# Editing a minibinder against an Onygenales DUF7770 protein

The target was a DUF7770 domain-containing protein from the fungal order Onygenales, and the sequence used may represent just one domain of it. Its binding site included the N-terminal tail and the short helix bearing Thr7, Asp8, Leu10 and Ile11, a strand running from Glu60 to Glu64, a helix bearing Leu89 and His93, and loops around Gln99 and Leu160.

Target sequence: MSQPISTDDLINPVRVIRVTIHTMGFPFESSTRSDNHASIFLVVNSESSVRMTMMNNYSEMACEYDVSLSSVKDVDLKPTTNATVGEFLGLIHQKKLDQYELHADGVGCRFWVKSALQAFQTAGLIDPSASVSQAYEALEYNYSRNQPPQLSPMIAGKFLSNP

Starting minibinder, 82 residues: GIKVDLRFNDDGYLVVVLENSRGFRFRLTLVLKNAKASYEEKDGKLIITLDDLDTGNIYTLTFELDKEDDSAALIPVTKEKR

Modelled complex:
């Protein structure tokens, strides 16, 4: 369930861009690895972050108070100084990254996150000193608790406009 | 066209939903319990005004509309004091 964000967060600077990969648990009883979901968190302060996620043809901005218990991998990137939550959201809209259809079976969130990060980088919203390649590499793996990461093909959904 | 839905949910938070004709949605839920919310479409823009009656802050969320792409793009949010 999404939680409300502070209206002031829309004009607040982002302190950290956090790429998070979540475990969704095992899809079947016989499974040996969990499914993953990927999201971007725009960390505003120690008590507030705004989750940007793509699920079933909708984008959502939600507040997250705690480190997600479902998180299995985080990569933190430094944003450009004074870049605000609203500026990140505006770029998502300007590049029509919100017009994205997941692949069959609901997969394609990692590709969406990678595409969003590429747009942020191209627009100069990520500090040039940040190692964005670490985030791109992390998105190539499936993560399951108590097991090593395993390379997993990144399945792309479909952007309905040219991002 | 872009459909706009502004309403307070059961917890009293303001929910902003924009939906294009293909069913793609943007949802934003805001901590605004005692506010007046309105919108107007003018000159290719969707302008949402949020007047927080507790603080006197007025937030303006402006989306530039693109009829060819059936999209709405947020430009920088403004905040001013009533």
């Amino acid at each position: 369930m999404s939680q409300p964000i502070s209206t002031d967060d829309l004009i607040n600077p982002v302190r950290v861009i956090r790429v998070t990969i979540h475990t969704m648990g095992f899809p079947f009883e016989s499974s040996t690895r969990s499914d993953n979901h990927a999201s971007i968190f725009l960390v505003v302060n120690s008590e507030s972050s705004v989750r940007m996620t793509m699920m079933n043809n909708y984008s959502e901005m939600a507040c997250e108070y705690d480190v997600s218990l479902s998180s299995v991998k985080d990569v933190d990137l430094k944003p450009t100084t004074n870049a605000t939550v609203g500026e990140f959201l505006g770029l998502i809209h300007q590049k029509k990254l919100d017009q994205y259809e997941l692949h069959a079976d609901g997969v394609g969130c990692r590709f969406w996150v990678k595409s969003a990060l590429q747009a942020f980088q191209t627009a100069g919203l990520i500090d040039p000193s940040a190692s964005v390649s670490q985030a791109y590499e992390a998105l190539e793996y499936n993560y399951s608790r108590n097991q090593p990461p395993q390379l997993s093909p990144m399945i792309a959904g479909k952007f309905l406009s040219n991002p | 066209g872009i459909k706009v839905d502004l309403r307070f949910n059961d917890d009293g938070y303001l929910v902003v939903v924009l939906e294009n004709s293909r069913g793609f949605r943007f949802r934003l839920t805001l901590v605004l319990k005692n506010a007046k919310a309105s919108y107007e479409e003018k000159d290719g823009k969707l302008i949402i005004t949020l007047d927080d009656l507790d603080t006197g802050n007025i937030y303006t969320l402006t989306f530039e509309l693109d009829k060819e792409d059936d999209s709405a793009a947020l430009i920088p949010v403004t905040k001013e004091k009533r």

In the starting design, the binder's third strand made backbone hydrogen bonds with the target's Ile5, Ser59 and Met61, while its sixth and seventh strands lay against the two helices. Every structure and every statement about binding here came from computation, not from experiment. Each variant was built on the best design so far, called the baseline, and compared with it.

## The N-terminal segment and Lys96

Phenylalanine in place of the binder's Leu30 was predicted to boost binding. In the third strand, leucine had packed against the target's Ile5 and Thr7, and the ring kept both while also reaching Leu10. The larger side chain probably filled this mostly nonpolar patch more completely. Elsewhere, the binder's Arg25 and Arg27 gained contact with the target's Glu60, Arg25 through a salt bridge, while its Leu28 lost Ile5. This variant became the baseline.

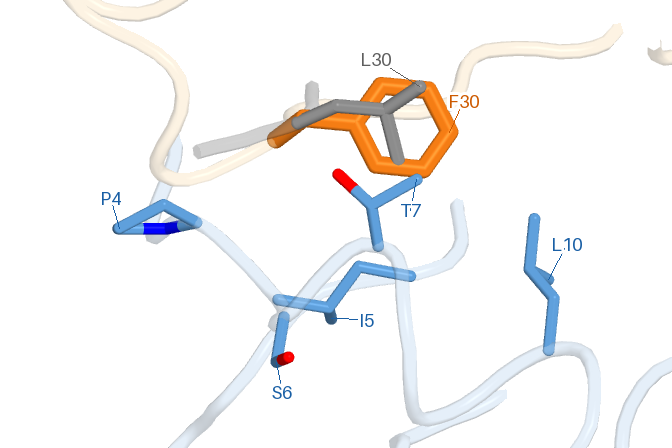
Phenylalanine (orange) in place of the binder's Leu30 (gray), with the target's Pro4, Ile5, Ser6, Thr7 and Leu10 in blue. Dashes in these pictures mark polar contacts in a single prediction; the text counts only contacts that most of the models share.

Serine in place of Asp66, in the binder's sixth strand, was predicted to impair binding severely. The aspartate had only grazed the target's Lys96, and serine made no lasting contact. The binder's Val31 also stopped packing on the target's Ile5. A negative charge near the lysine may have been useful, but these small changes hardly accounted for so large a drop. Asp66 stayed.

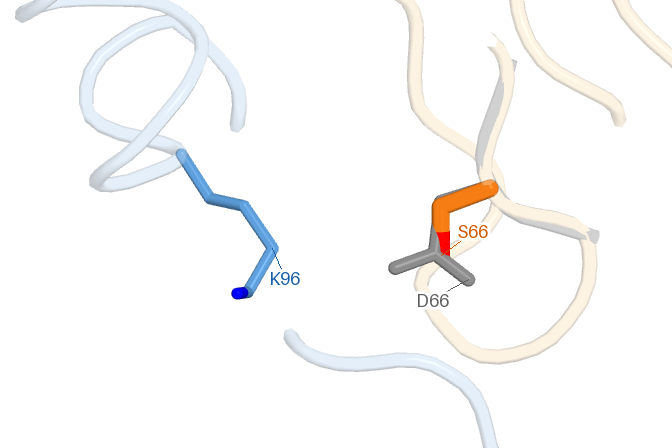
Serine in place of the binder's Asp66, with the target's Lys96.

With arginine in place of Tyr13, the design was expected to be a much weaker binder. The tyrosine, in the binder's second strand, had rested on the target's Pro4, whereas the variant could not be placed reliably on the target. Aromatic rings pack well against proline, and a flexible, charged chain was probably a poor substitute. The baseline kept Tyr13.

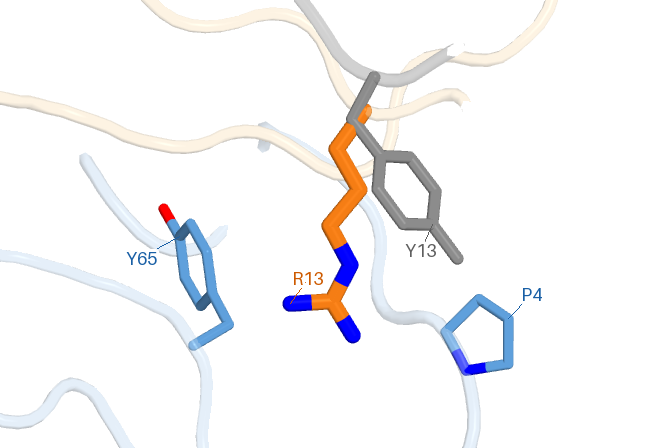
Arginine in place of the binder's Tyr13, with the target's Pro4 and Tyr65.

## The central strand and the His93 helix

Methionine in place of Leu28 was predicted to boost binding greatly. Both residues, in the middle of the binder's third strand, packed against the target's Cys63, so no new partner explained the gain. Methionine is unbranched and more flexible than leucine, and it may simply have fitted the space beside the cysteine better. Met28 joined Phe30 in the baseline.

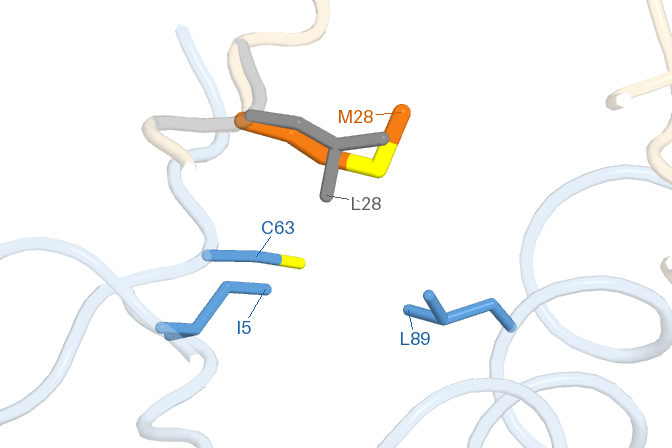
Methionine in place of the binder's Leu28, with the target's Ile5, Cys63 and Leu89.

Leucine in place of Phe24, near the beginning of the same strand, was predicted to diminish binding. The ring had touched the target's Ser59, Gln99, Tyr100, Glu101 and Leu160, and leucine kept only Gln99 and Leu160. The binder's Asp70 also lost its backbone hydrogen bond to the target's Gln99. Being nonpolar was apparently not enough here, since spanning these loops seemed to need a broad side chain. Phe24 was retained.

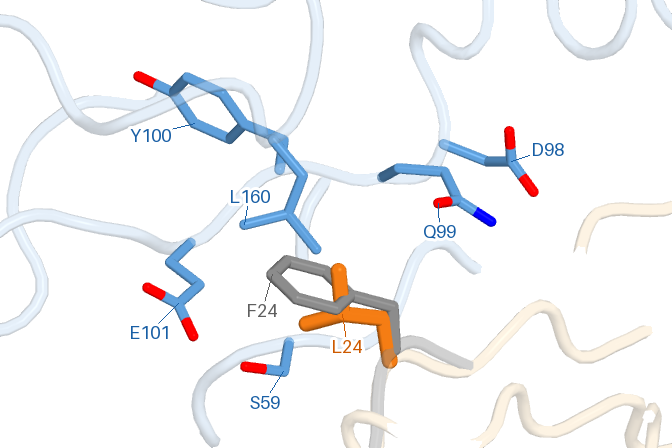
Leucine in place of the binder's Phe24, with the target's Ser59, Asp98, Gln99, Tyr100, Glu101 and Leu160.

Aspartate in place of Ala72, in the binder's seventh strand, was predicted to be strongly deleterious. Alanine had merely brushed the target's His93, yet the variant gave no trustworthy bound arrangement. With no contacts to compare, the cause was uncertain. Aspartate favors strands poorly and its charge is costly to shield from water, so either the fold or the approach to the helix may have suffered. The edit was dropped.

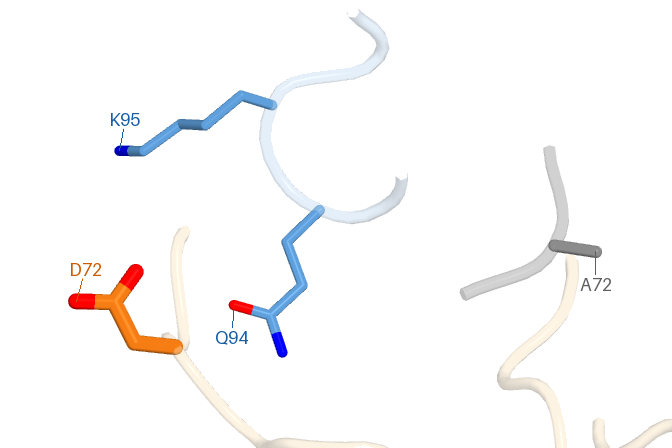
Aspartate in place of the binder's Ala72, with the variant laid onto the earlier design's pose beside the target's Gln94 and Lys95.

## In and around the binder's third strand

Alanine in place of Val31, together with asparagine in place of Pro76, was predicted to improve binding. In the loop after the binder's third strand, alanine kept valine's packing on the target's Pro4 and its backbone hydrogen bond with Ile5. Position 76, in the seventh strand, had no consistent target contact either way, and the binder's Phe63 lost its packing on the target's His93. These contacts did not explain the gain. Removing a proline may have made the strand more regular, but neither edit was tested alone, so neither could be credited. Both entered the baseline.

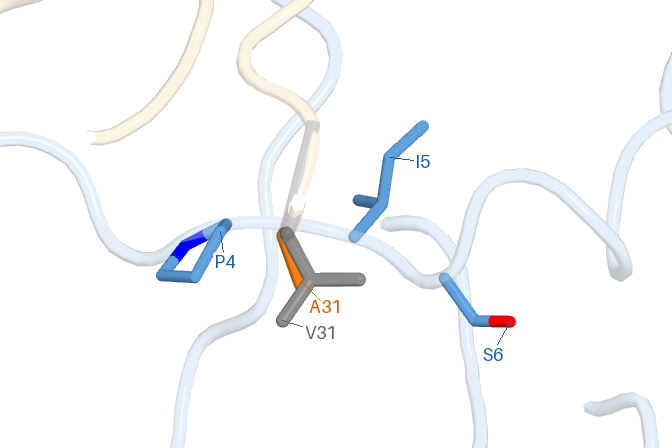
Alanine in place of the binder's Val31, with the target's Pro4, Ile5 and Ser6.

Tyrosine in place of Phe26 was expected to make a weaker binder. From the third strand, phenylalanine had packed among the target's Met61, Cys63, Leu89 and His93. Tyrosine added a hydrogen bond to His93 but gave up Leu89. The new bond evidently did not repay the cost of fitting a hydroxyl into largely nonpolar surroundings, and Phe26 remained.

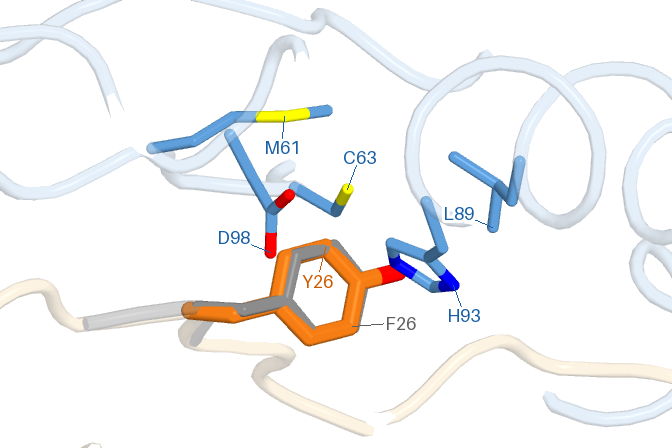
Tyrosine in place of the binder's Phe26, with the target's Met61, Cys63, Leu89, His93 and Asp98.

Lysine in place of Phe30 was predicted to diminish binding sharply. Packing on the target's Ile5, Thr7 and Leu10 gave way to glancing contact with Pro4, Ile5 and Ser6, and the binder shifted on the target. Its Phe24 lost the target's Glu101, its Phe26 lost Met61, and its Arg27 lost a hydrogen bond to Ser2. Taken with the leucine result, this suggested that position 30 needed nonpolar bulk, which a long chain with a charged tip could not supply. The baseline kept Phe30.

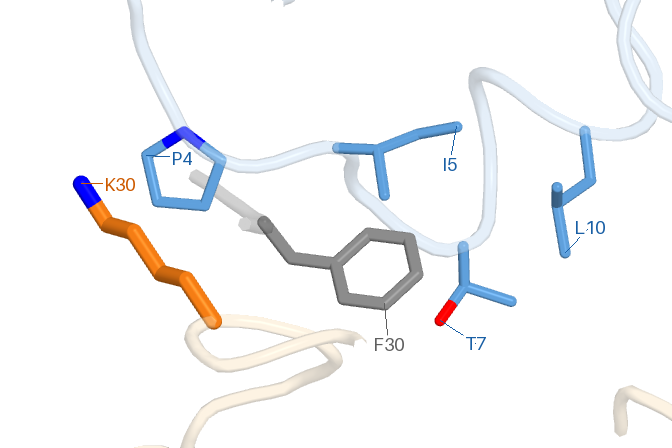
Lysine in place of the binder's Phe30, with the target's Pro4, Ile5, Thr7 and Leu10.

## The Asp8 helix and the tail

Arginine in place of the binder's Tyr59, in the sixth strand, was predicted to impair binding greatly. Both side chains packed on the target's Thr7 and Asp8, and arginine turned the hydrogen bond with Asp8 into a salt bridge. Farther away, however, the binder's Arg27 lost its bonds to the target's Ser2 and Glu64, and its Met28 lost Cys63. The rigid ring may have helped seat the binder in a way that a charge pair could not. Tyr59 was kept.

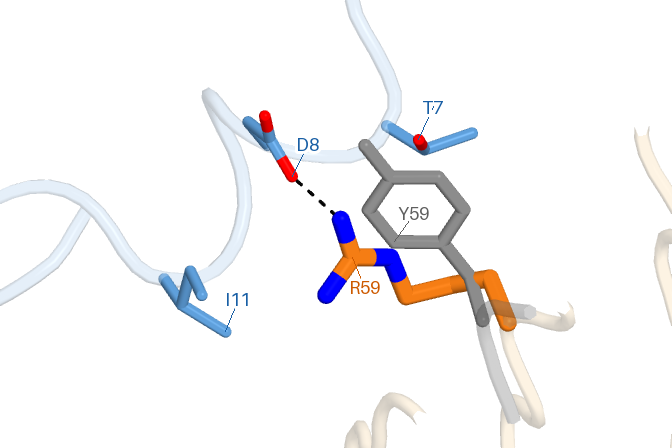
Arginine in place of the binder's Tyr59, with the target's Thr7, Asp8 and Ile11.

Arginine in place of Lys79, in the binder's seventh strand, was predicted to be neutral. Each formed a salt bridge with the target's Asp8 and packed against Ile11. Both offer a positive tip on a long hydrocarbon stem, which seemed to be all this spot required. With nothing gained, Lys79 stayed.

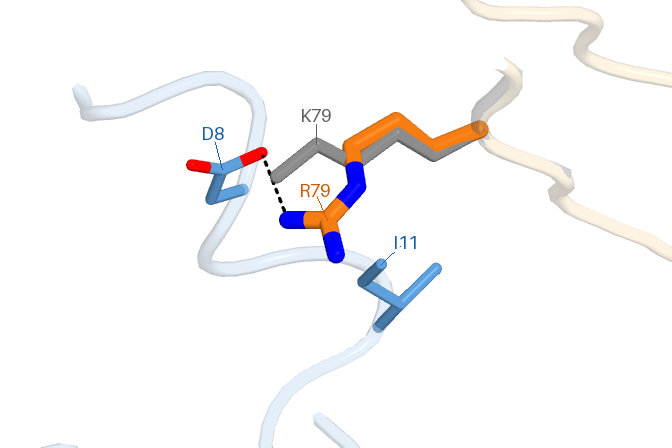
Arginine in place of the binder's Lys79, with the target's Asp8 and Ile11.

Glutamate in place of both Asp11 and Ala31, in two binder loops, was predicted to leave binding about the same. Asp11 had skimmed the target's Met1 and Ser2, and the longer glutamate packed on Met1. Glu31 preserved the packing on the target's Pro4 and the backbone bond with Ile5. Valine, alanine and glutamate had now all made these contacts, suggesting that position 31 worked mainly through its backbone. Neither edit was carried forward.

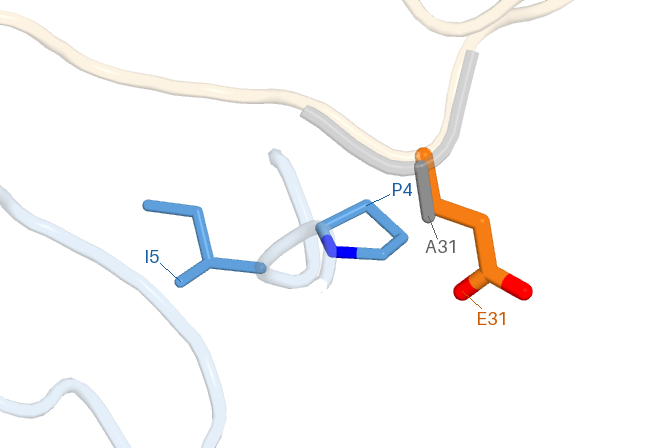
Glutamate in place of the binder's Ala31, with the target's Pro4 and Ile5.

## The strand pairing and its flanks

With phenylalanine in place of Arg27 and glutamate in place of Leu50, the design was expected to be a far weaker binder. Arg27, in the binder's third strand, had formed salt bridges with the target's Glu60 and Glu64, hydrogen-bonded to Ser2 and packed on Ala62. Phenylalanine instead lay against Tyr58, and its backbone partners moved from Met61 and Cys63 to Ser59 and Met61. The binder's Met28 and Thr29 both lost the target's Cys63. In the fifth strand, Glu50 hydrogen-bonded to the target's Thr7, which leucine had only grazed. The lost charge pairs and altered strand pairing were plausible causes, although the two edits could not be separated. Both were discarded.

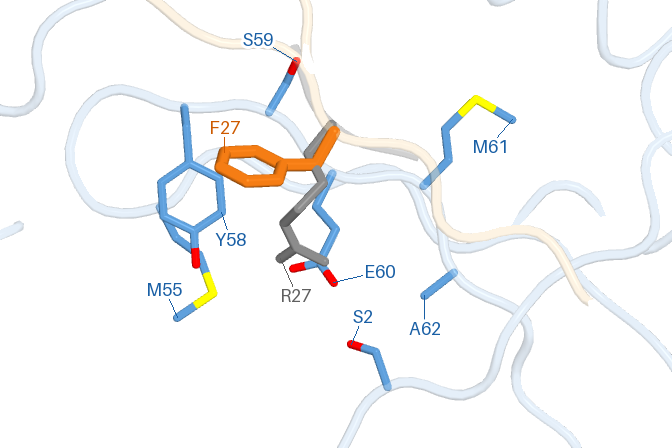
Phenylalanine in place of the binder's Arg27, with the target's Ser2, Met55, Tyr58, Ser59, Glu60, Met61 and Ala62.

Phenylalanine in place of Asn20, in the binder's second strand, was predicted to be highly deleterious. Asparagine had lightly touched the target's Gln99 and Leu160, while the ring found no steady partner. The binder's Asp69 traded its salt bridge with the target's Lys96 for a backbone hydrogen bond, and its Arg27 lost the bond to Ser2. The added bulk may have disturbed the adjoining binder loop, though the contacts gave only a partial explanation. Asn20 remained.

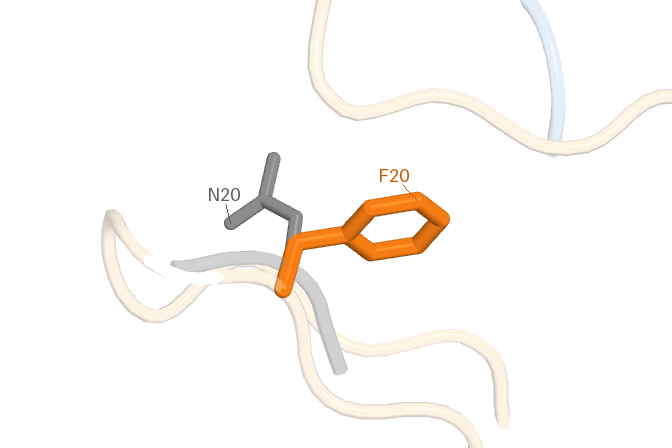
Phenylalanine in place of the binder's Asn20, with the old binder laid onto the new pose and no target residue near enough to be drawn.

Lysine in place of Leu74 was predicted to diminish binding drastically. In the binder's seventh strand, leucine had packed on the target's Gly86 while its backbone hydrogen-bonded to His93. No dependable complex emerged for the variant. Glycine leaves room on a helix surface for a nonpolar neighbor, and a charge was probably hard to accommodate there. The baseline kept Leu74.

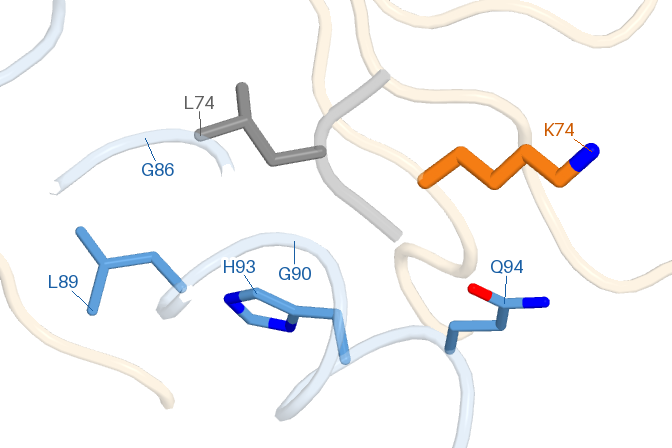
Lysine in place of the binder's Leu74, with the target's Gly86, Leu89, Gly90, His93 and Gln94.

## The whole interface

The best design carried phenylalanine in place of Leu30, methionine in place of Leu28, alanine in place of Val31 and asparagine in place of Pro76. It was expected to be a much stronger binder than the starting design, and its interface was modelled with confidence.

Final minibinder: GIKVDLRFNDDGYLVVVLENSRGFRFRMTFALKNAKASYEEKDGKLIITLDDLDTGNIYTLTFELDKEDDSAALINVTKEKR

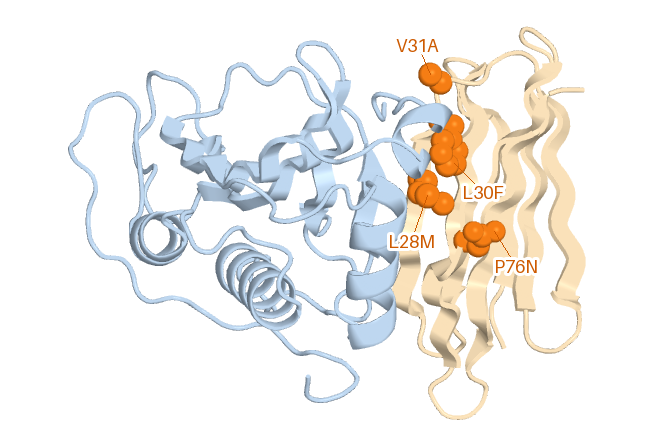
The final complex, with the target in pale blue, the binder in pale orange and the side chains that differ from the start as orange spheres.

## What the target wants from a binder

The predictions favored a binder strand whose backbone paired with the target's Ser59, Met61, Cys63 and Ile5, carrying well-fitted nonpolar side chains. These were a broad ring at binder position 24 against the Gln99 loop, phenylalanine at 26 near Met61 and Leu89, methionine at 28 against Cys63, and phenylalanine at 30 against Ile5, Thr7 and Leu10. Around that strand, they favored the binder's Tyr13 on the target's Pro4, its Tyr59 on Thr7 and Asp8, and its Leu74 on Gly86.

The favored design also met the target's charges, with binder arginines 25 and 27 facing Glu60, Arg27 also reaching Glu64, and Asp69 facing Lys96. Lysine or arginine served at binder position 79 opposite the target's Asp8, and position 31 appeared tolerant.

The predictions argued against putting the tested charges at binder positions 13, 30, 59, 72 and 74, shrinking Phe24, or adding a hydroxyl to Phe26. They also favored keeping the binder's Asn20 and Asp66, despite their faint contact with the target. At positions 26 and 59, a new hydrogen bond or salt bridge did not make up for packing lost nearby or elsewhere.